Scientist: The target is ferredoxin from Spirochaeta thermophila: MLLTCELDHVHLQQEVDPLMDLHSFLKSELRVTAVKGSCGSGYCGRCGVLIDDVFSLACMVPLFSVQQRRILTIVGFSSTPDYVDLEKGFHAEKVFPCGHCAPSRILLGHSLLVYAEHHQMDPRGIREHVAQFPCTCITPEEYTRGLVKALRFRQRRYGHY

The starting minibinder is: NLEEKRKIALKRLKKYEEDFKEYIKEEAERTGGDKEYIEKIIKKFQKAMRRYEKRMFEYFFGLDQ

This is the structural model for those sequences.
């Protein structure tokens, strides 16, 4: 399969096994070390990426499913204003996921903020969605506080218009 | 809850089936409908989807058990 996609703002065109998972491709073929996780079975939840702005675990994504898509790892996402909103929110609420979990928690957080904004969701609704994506290093309560604060920073950016 | 996690997993698996149908359609056009080649790819896909299903259930249910 000739894979054509965008990875971290760069056009990629490469012959690939369409049934290979995206995590193995990023780590082994492209040597993207910022993508975490080594379980190979989905249980750690640490291989997070955004695919067309939707959070996915890369080890659960076959390459045929990312054809003509936009993929962001934490590397490509870290240069965006949306990343800054999350970093500020997490810092202000003292939400410090460990180095193995942080990329996925940040990327999932962005996806949840976009979803919450689109649906005009209050903090309770954010908490309910967070509970569906468990993490071993921060509690749903801690994570929700960080996301609510990040949402306020995000809204402040738009409110200057 | 377990019912909502199951729905998320099934929705993603259904999306992969739809994406694979698009891929197989393109491969059939490229190869002039080579039946043996297409059947081989479909068989490989079915094996791969069992692996992806297992990974999803380990993620959603392994932390709850």
């Amino acid at each position: 399969m000739l894979l054509t996609c965008e990875l971290d703002h760069v056009h990629l065109q490469q012959e690939v096994d369409p049934l290979m998972d995206l995590h193995s491709f990023l780590k082994s073929e492209l040597r993207v070390t910022a993508v975490k996780g080594s379980c190979g079975s989905g249980y750690c939840g640490r291989c997070g990426v955004l695919i067309d702005d939707v959070f996915s675990l890369a080890c659960m994504v076959p390459l045929f499913s990312v054809q003509q898509r936009r993929i962001l790892t934490i590397v490509g996402f870290s240069s965006t204003p949306d990343y800054v909103d999350l970093e500020k929110g997490f810092h202000a609420e003292k939400v410090f996921p460990c180095g193995h979990c942080a990329p996925s928690r940040i990327l999932l957080g962005h996806s949840l903020l976009v979803y919450a904004e689109h649906h005009q969701m209050d903090p309770r609704g954010i908490r309910e969605h967070v509970a569906q994506f468990p993490c071993t290093c921060i509690t749903p309560e801690e994570y929700t506080r960080g996301l609510v604060k990040a949402l306020r920073f995000r809204q402040r950016r738009y409110g200057h218009y | 809850n377990l019912e909502e996690k199951r729905k998320i997993a099934l929705k993603r698996l259904k999306k992969y089936e739809e994406d694979f149908k698009e891929y197989i359609k393109e491969e059939a056009e490229r190869t002039g409908g080579d039946k043996e080649y297409i059947e081989k790819i479909i068989k490989k896909f079915q094996k791969a989807m069992r692996r992806y299903e297992k990974r999803m259930f380990e993620y959603f249910f392994g932390l709850d058990q």

Colleague: All structures and effects on binding here are computational predictions, not measurements.

Scientist: Does the R55E/E58A variant bind less or more avidly than the start, our first template?

Colleague: Less avidly, by prediction. Binder Arg55 forms a salt bridge with target Asp21 and hydrogen-bonds to the target backbone at Gly40 and Cys59, while binder Glu58 only grazes the surface. The variant cannot be placed reliably, plausibly because glutamate repels Asp21.

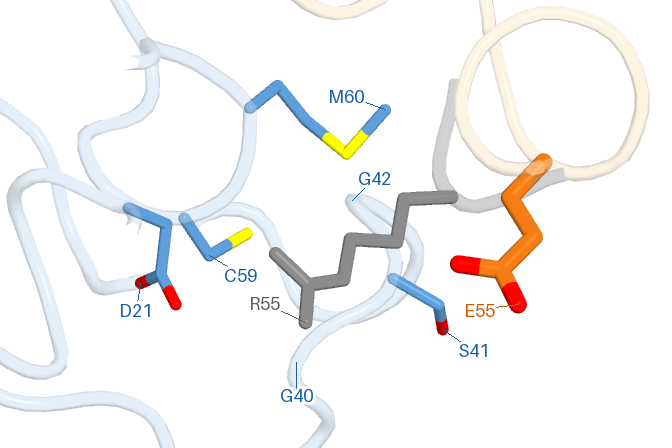
R55E is shown near target Asp21, Gly40 and Cys59, with the old side chain gray, the new one orange and target residues blue. Throughout, dashed lines are the polar contacts of just the one model drawn; the text goes by what most predictions agree on, which may be fewer bonds.

Scientist: Rate I8G/A48R as positive, negative or null for affinity.

Colleague: Negative, the prediction says. Binder Ala48 rests against target Leu19, which arginine only brushes, and the binder shifts. The site may suit a small side chain, though Gly8 could also loosen the binder's first helix.

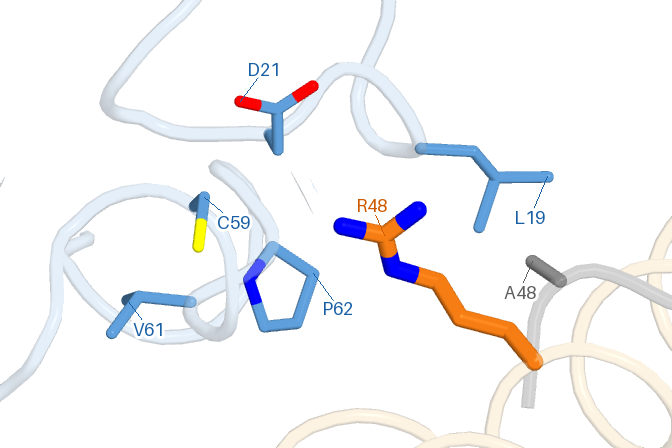
A48R is shown near target Leu19 and Asp21.

Scientist: If R12K/R55E were the only difference from the template, would binding remain the same?

Colleague: No, it is predicted to fall sharply. Binder Arg12 hydrogen-bonds to the backbone of target Phe55, and with both arginines replaced, no dependable binding mode emerges. Losing that bond may compound the charge reversal beside target Asp21.

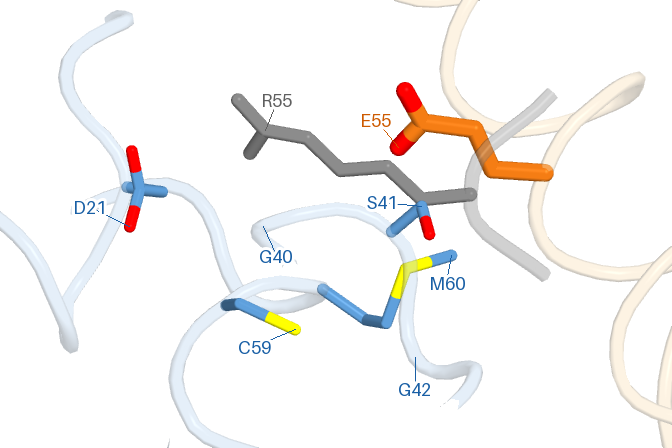
R55E is shown near target Asp21, Ser41 and Cys59.

Scientist: Is Y23L/K44D/Y52F bad news for binding?

Colleague: No, good news: predicted binding rises, and this becomes the template. Binder Leu23 keeps tyrosine's contacts with target Met1, Pro18 and Phe64, while binder Asp44 stays peripheral. Binder Phe52 gives up hydrogen bonds to the target backbone but adds contact with target Cys59. Elsewhere, binder Glu27 and Tyr37 reach target Met1, and binder Arg30 pairs with target Glu15. No single change can take the credit.

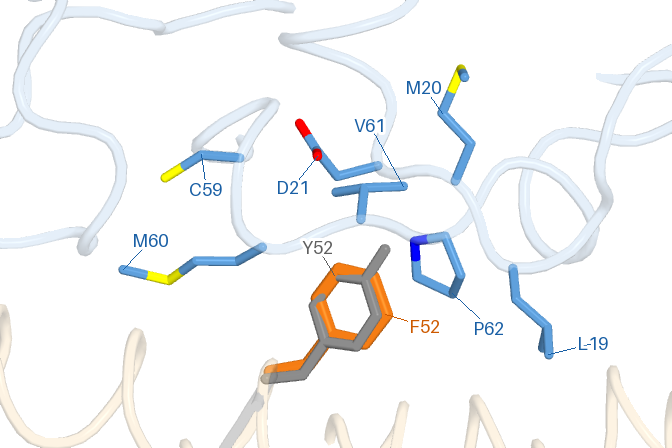
Y52F is shown near target Asp21, Cys59, Met60 and Pro62.

Scientist: Your verdict on E4L/Y59K: a help, a hindrance or neither?

Colleague: A large predicted hindrance. Binder Tyr59 lies against target Gly45, Leu57, Met60, Phe133 and Pro134, whereas lysine meets only Gly42. A charge probably suits this largely nonpolar patch poorly. Binder position 4 also loses its hydrogen bond to target Gln132.

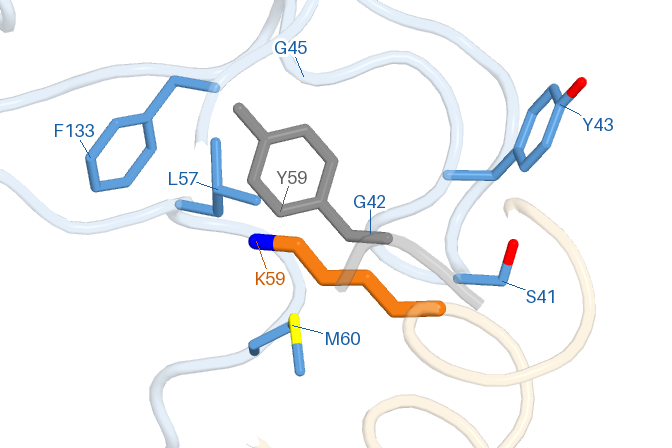
Y59K is shown near target Gly42, Leu57, Met60 and Phe133.

Scientist: Does Y16M/F20I/F52Y cost us anything?

Colleague: Yes, much of the predicted binding. The binder docks differently, with positions 16 and 20 leaving target Phe64 and position 52 touching less of the target. Methionine also lacks the hydroxyl with which binder Tyr16 bonds to the backbone of target Met60.

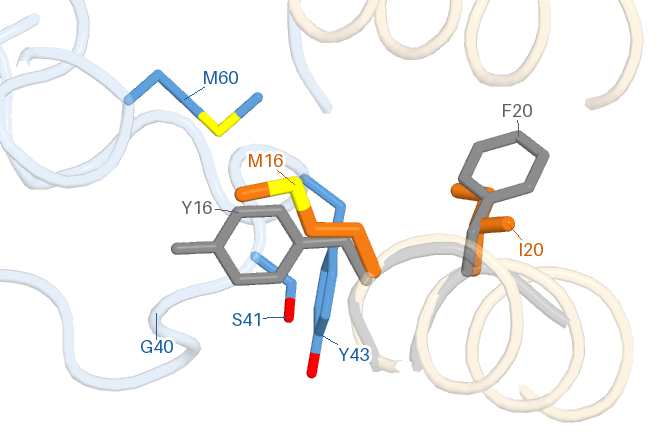
Y16M/F20I is shown near target Ser41, Tyr43 and Met60, with the old binder laid onto the new pose.

Scientist: Does the I8H/F52Y variant bind less or more avidly?

Colleague: Less avidly, as modelled. Binder His8 makes no lasting contact. Binder Tyr52 keeps target Met60 and Pro62 but loses Asp21, Cys59 and Val61, without recovering its original hydrogen bonds. An unpaired hydroxyl may be costly here.

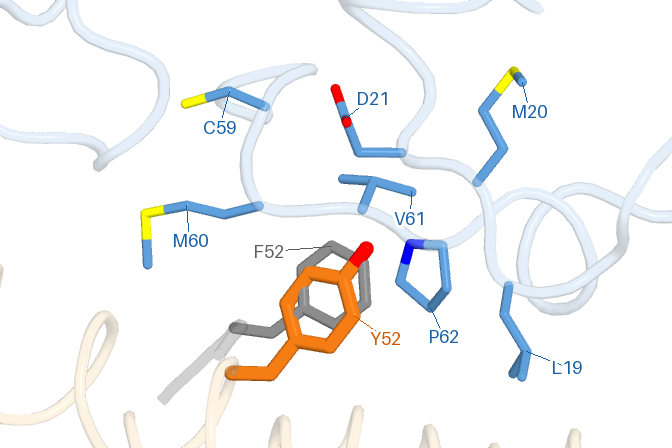
F52Y is shown near target Asp21, Met60 and Pro62.

Scientist: How would you rate Y16W/E58M/F60W for affinity?

Colleague: Strongly negative, by prediction. Binder Trp16 still touches target Met60, Pro62 and Phe64 but lacks tyrosine's hydrogen bond, suggesting that a ring alone is insufficient. Binder Met58 loses target Tyr43, and binder Trp60 finds no stable partner.

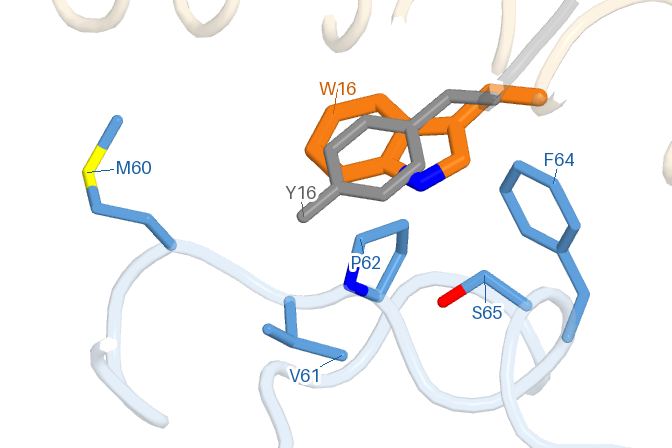
Y16W is shown near target Met60, Pro62, Phe64 and Ser65.

Scientist: With only L2F/F45Y changed, would binding remain the same?

Colleague: No, it is expected to increase, and both changes join the template. Binder position 2 stays off the target, and position 45 touches target Phe64 with either ring. The contacts don't explain the gain.

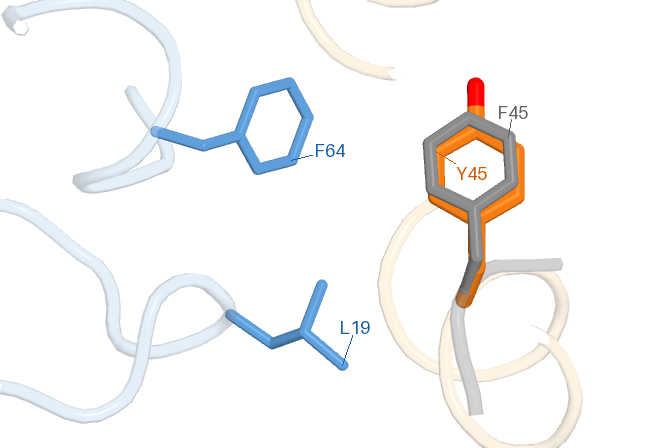
F45Y is shown near target Leu19 and Phe64.

Scientist: Is K15R/E27F/M49R bad news?

Colleague: Yes, predicted binding suffers badly, and the binder's placement becomes uncertain. Binder Met49 sits against target Pro62 and Phe64, probably a poor home for a charge. The other changes keep a positive charge near target Arg69 and put a bulky ring by target Met1, so blame may be shared.

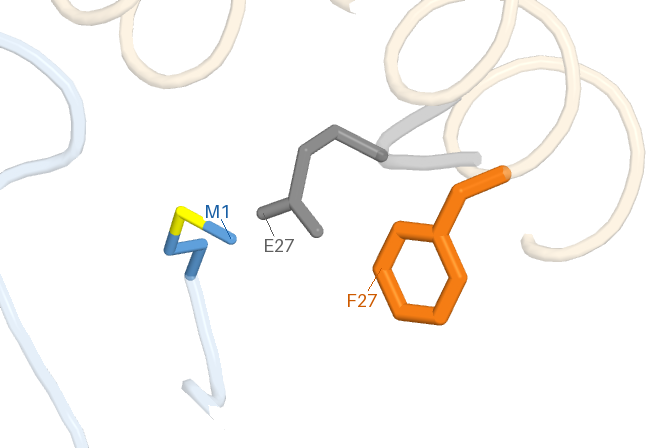
E27F is shown near target Met1, with the variant laid onto the earlier design's pose.

Scientist: Is F20I/L23F a help, a hindrance or neither?

Colleague: A major hindrance, as computed. Binder Ile20 still touches target Phe64, but binder Phe23 does not, and the links from binder Glu27, Arg30 and Tyr37 to target Met1 and Glu15 disappear. The reshaped pair may fit this edge less well.

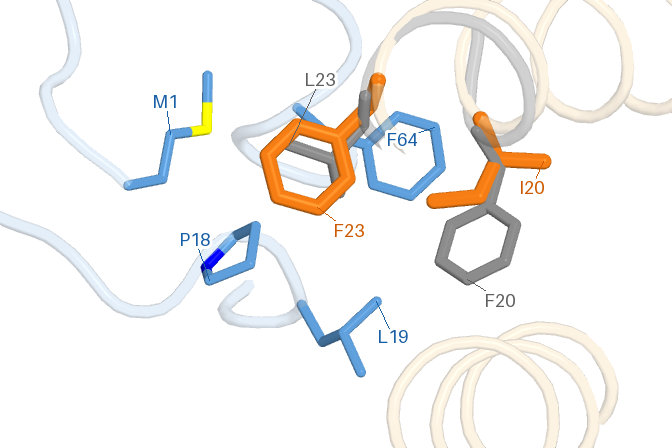
F20I/L23F is shown near target Met1, Pro18 and Phe64.

Scientist: Does E4R/F52I cost any binding?

Colleague: No, it gains predicted binding and becomes the template. Where binder Glu4 only skims target Gln132, arginine lies against it and forms a salt bridge with target Glu128. Binder Ile52 keeps just target Met60 and Pro62, while binder Arg55 gains contact with that methionine. A ring at 52 therefore seems dispensable.

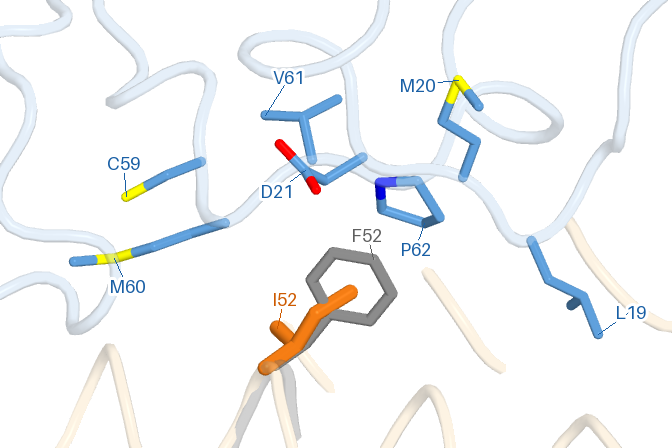
F52I is shown near target Met60 and Pro62.

Scientist: Does the R6L/F57Y variant bind less or more avidly?

Colleague: Far less avidly, by prediction. Neither position holds the target before or after, yet binder Arg12, Tyr16 and Arg30 each lose an interaction. Direct contacts offer no explanation.

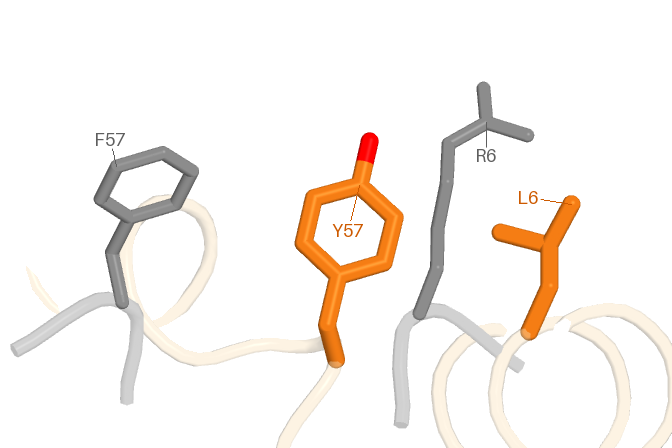
R6L/F57Y is shown, with no target residue close enough to draw.

Scientist: Rate D19M/F20Y/Y37L for affinity.

Colleague: Strongly negative, as modelled, with no trustworthy docking. Binder Asp19 hydrogen-bonds to target Ser65 and pairs with target Arg69, while binder Tyr37 bonds to the backbone of target Met1. Their nonpolar replacements cannot do this, and binder Tyr20 adds a hydroxyl to a ring facing target Phe64.

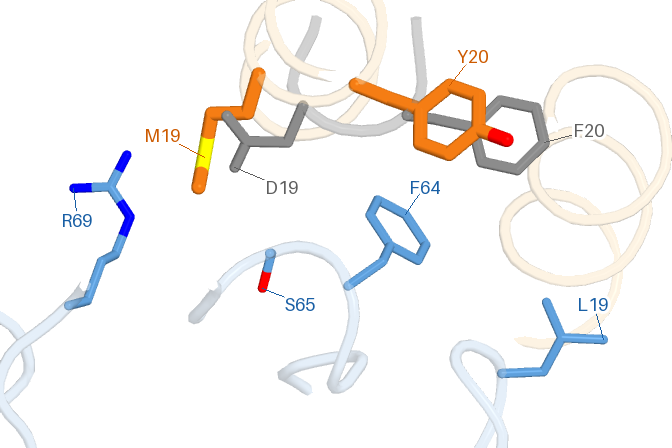
D19M/F20Y is shown near target Phe64, Ser65 and Arg69.

Scientist: If E27I/I52L were the only difference, would binding hold?

Colleague: No, it is predicted to drop steeply, leaving no reliable arrangement. In the template, Glu27 touches target Met1, and Ile52 touches target Met60 and Pro62. Leucine matches isoleucine in size, so branching may matter, but E27I could equally be responsible.

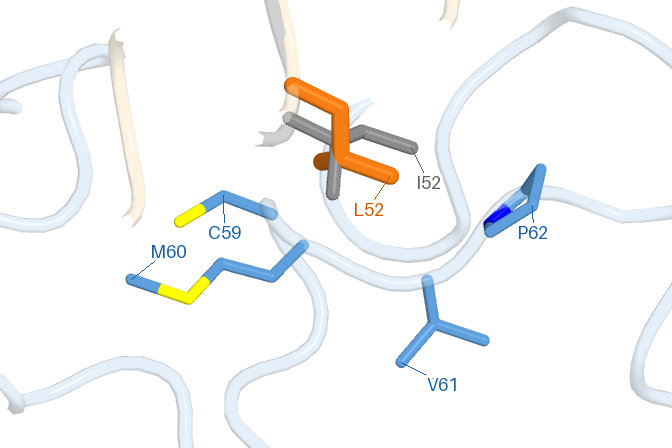
I52L is shown near target Met60 and Pro62.

Scientist: Frankly, is L23F/A48S/M49H bad news?

Colleague: Yes, computed binding suffers greatly. Binder Phe23 keeps leucine's partners this time, but binder Ser48 loses target Leu19, and binder His49 loses target Pro62 and Phe64. More polar side chains probably suit these greasy surfaces poorly.

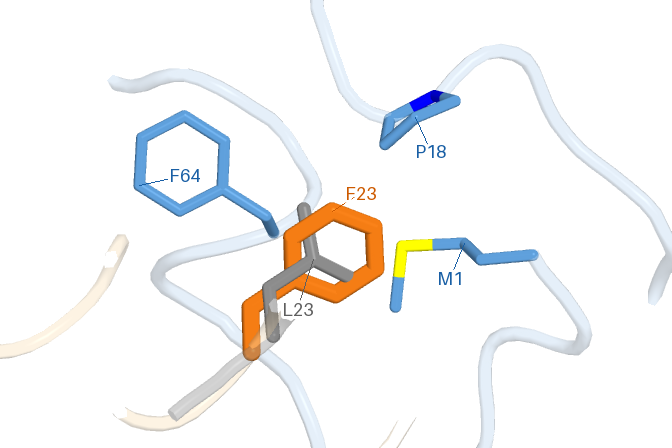
L23F is shown near target Met1, Pro18 and Phe64.

Scientist: What is your verdict on K5V/Y59M?

Colleague: A predicted hindrance. Binder Val5 loses lysine's hold on target Gln132, and binder Met59 leaves tyrosine's patch, merely grazing target Gly42. Since neither lysine nor methionine fills that site, it may need a broad ring.

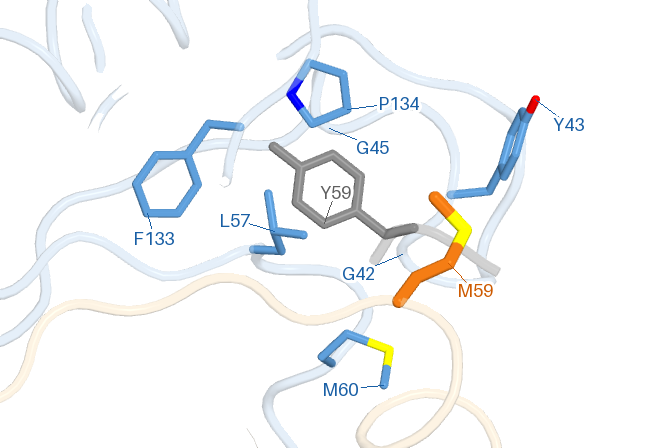
Y59M is shown near target Gly42, Leu57, Phe133 and Pro134.

Scientist: Does N1D/R30I cost us anything?

Colleague: Yes, a great deal of predicted binding. Binder Asn1's hydrogen bond to target Gln132 and binder Arg30's salt bridge to target Glu15 both vanish, and the binder moves. These polar links may steady opposite ends of its first helix.

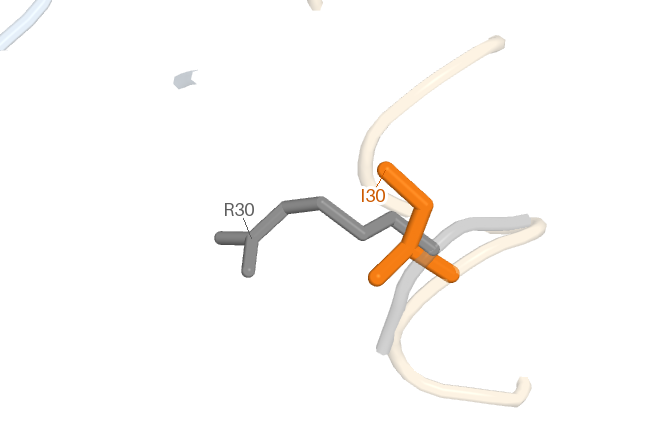
R30I is shown with the old binder laid onto the new pose and no target residue close enough to draw.

Scientist: Which design is best overall?

Colleague: The template carrying L2F/E4R/Y23L/K44D/F45Y/Y52I is predicted to bind far better than the start, with a confidently modelled interface: NFERKRKIALKRLKKYEEDFKELIKEEAERTGGDKEYIEKIIKDYQKAMRRIEKRMFEYFFGLDQ

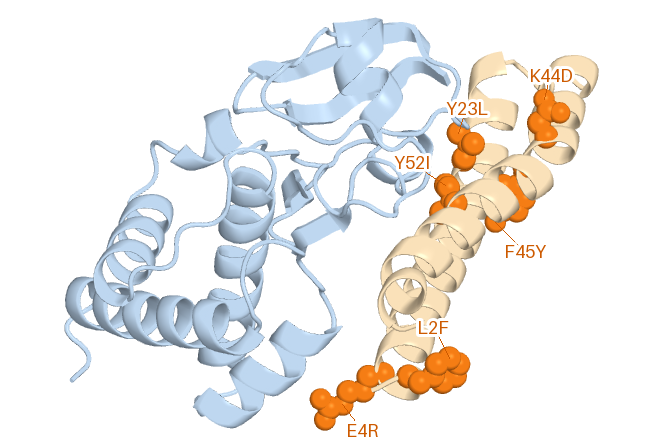
The final complex is shown with the target pale blue, the binder pale orange and side chains that differ from the start as orange spheres.

Scientist: What does this target want from a binder?

Colleague: The changes come in groups, so individual preferences are inferences. The predictions favor a nonpolar face over target Met60, Pro62 and Phe64, built from binder Tyr16, Phe20, Leu23, Tyr45, Met49 and Ile52, with Tyr16 also bonding to the target backbone. They favor small binder Ala48 against target Leu19, and aromatic binder Tyr59 by target Leu57, Phe133 and Pro134.

Around that core they favor complementary charges: binder Arg55, Asp19, Arg30 and Arg4 opposite target Asp21, Arg69, Glu15 and Glu128, respectively. They disfavor reversing the charge at binder position 55, replacing tyrosine at 16 or 59, putting polar side chains at 48 or 49, and stripping polar links from the rim.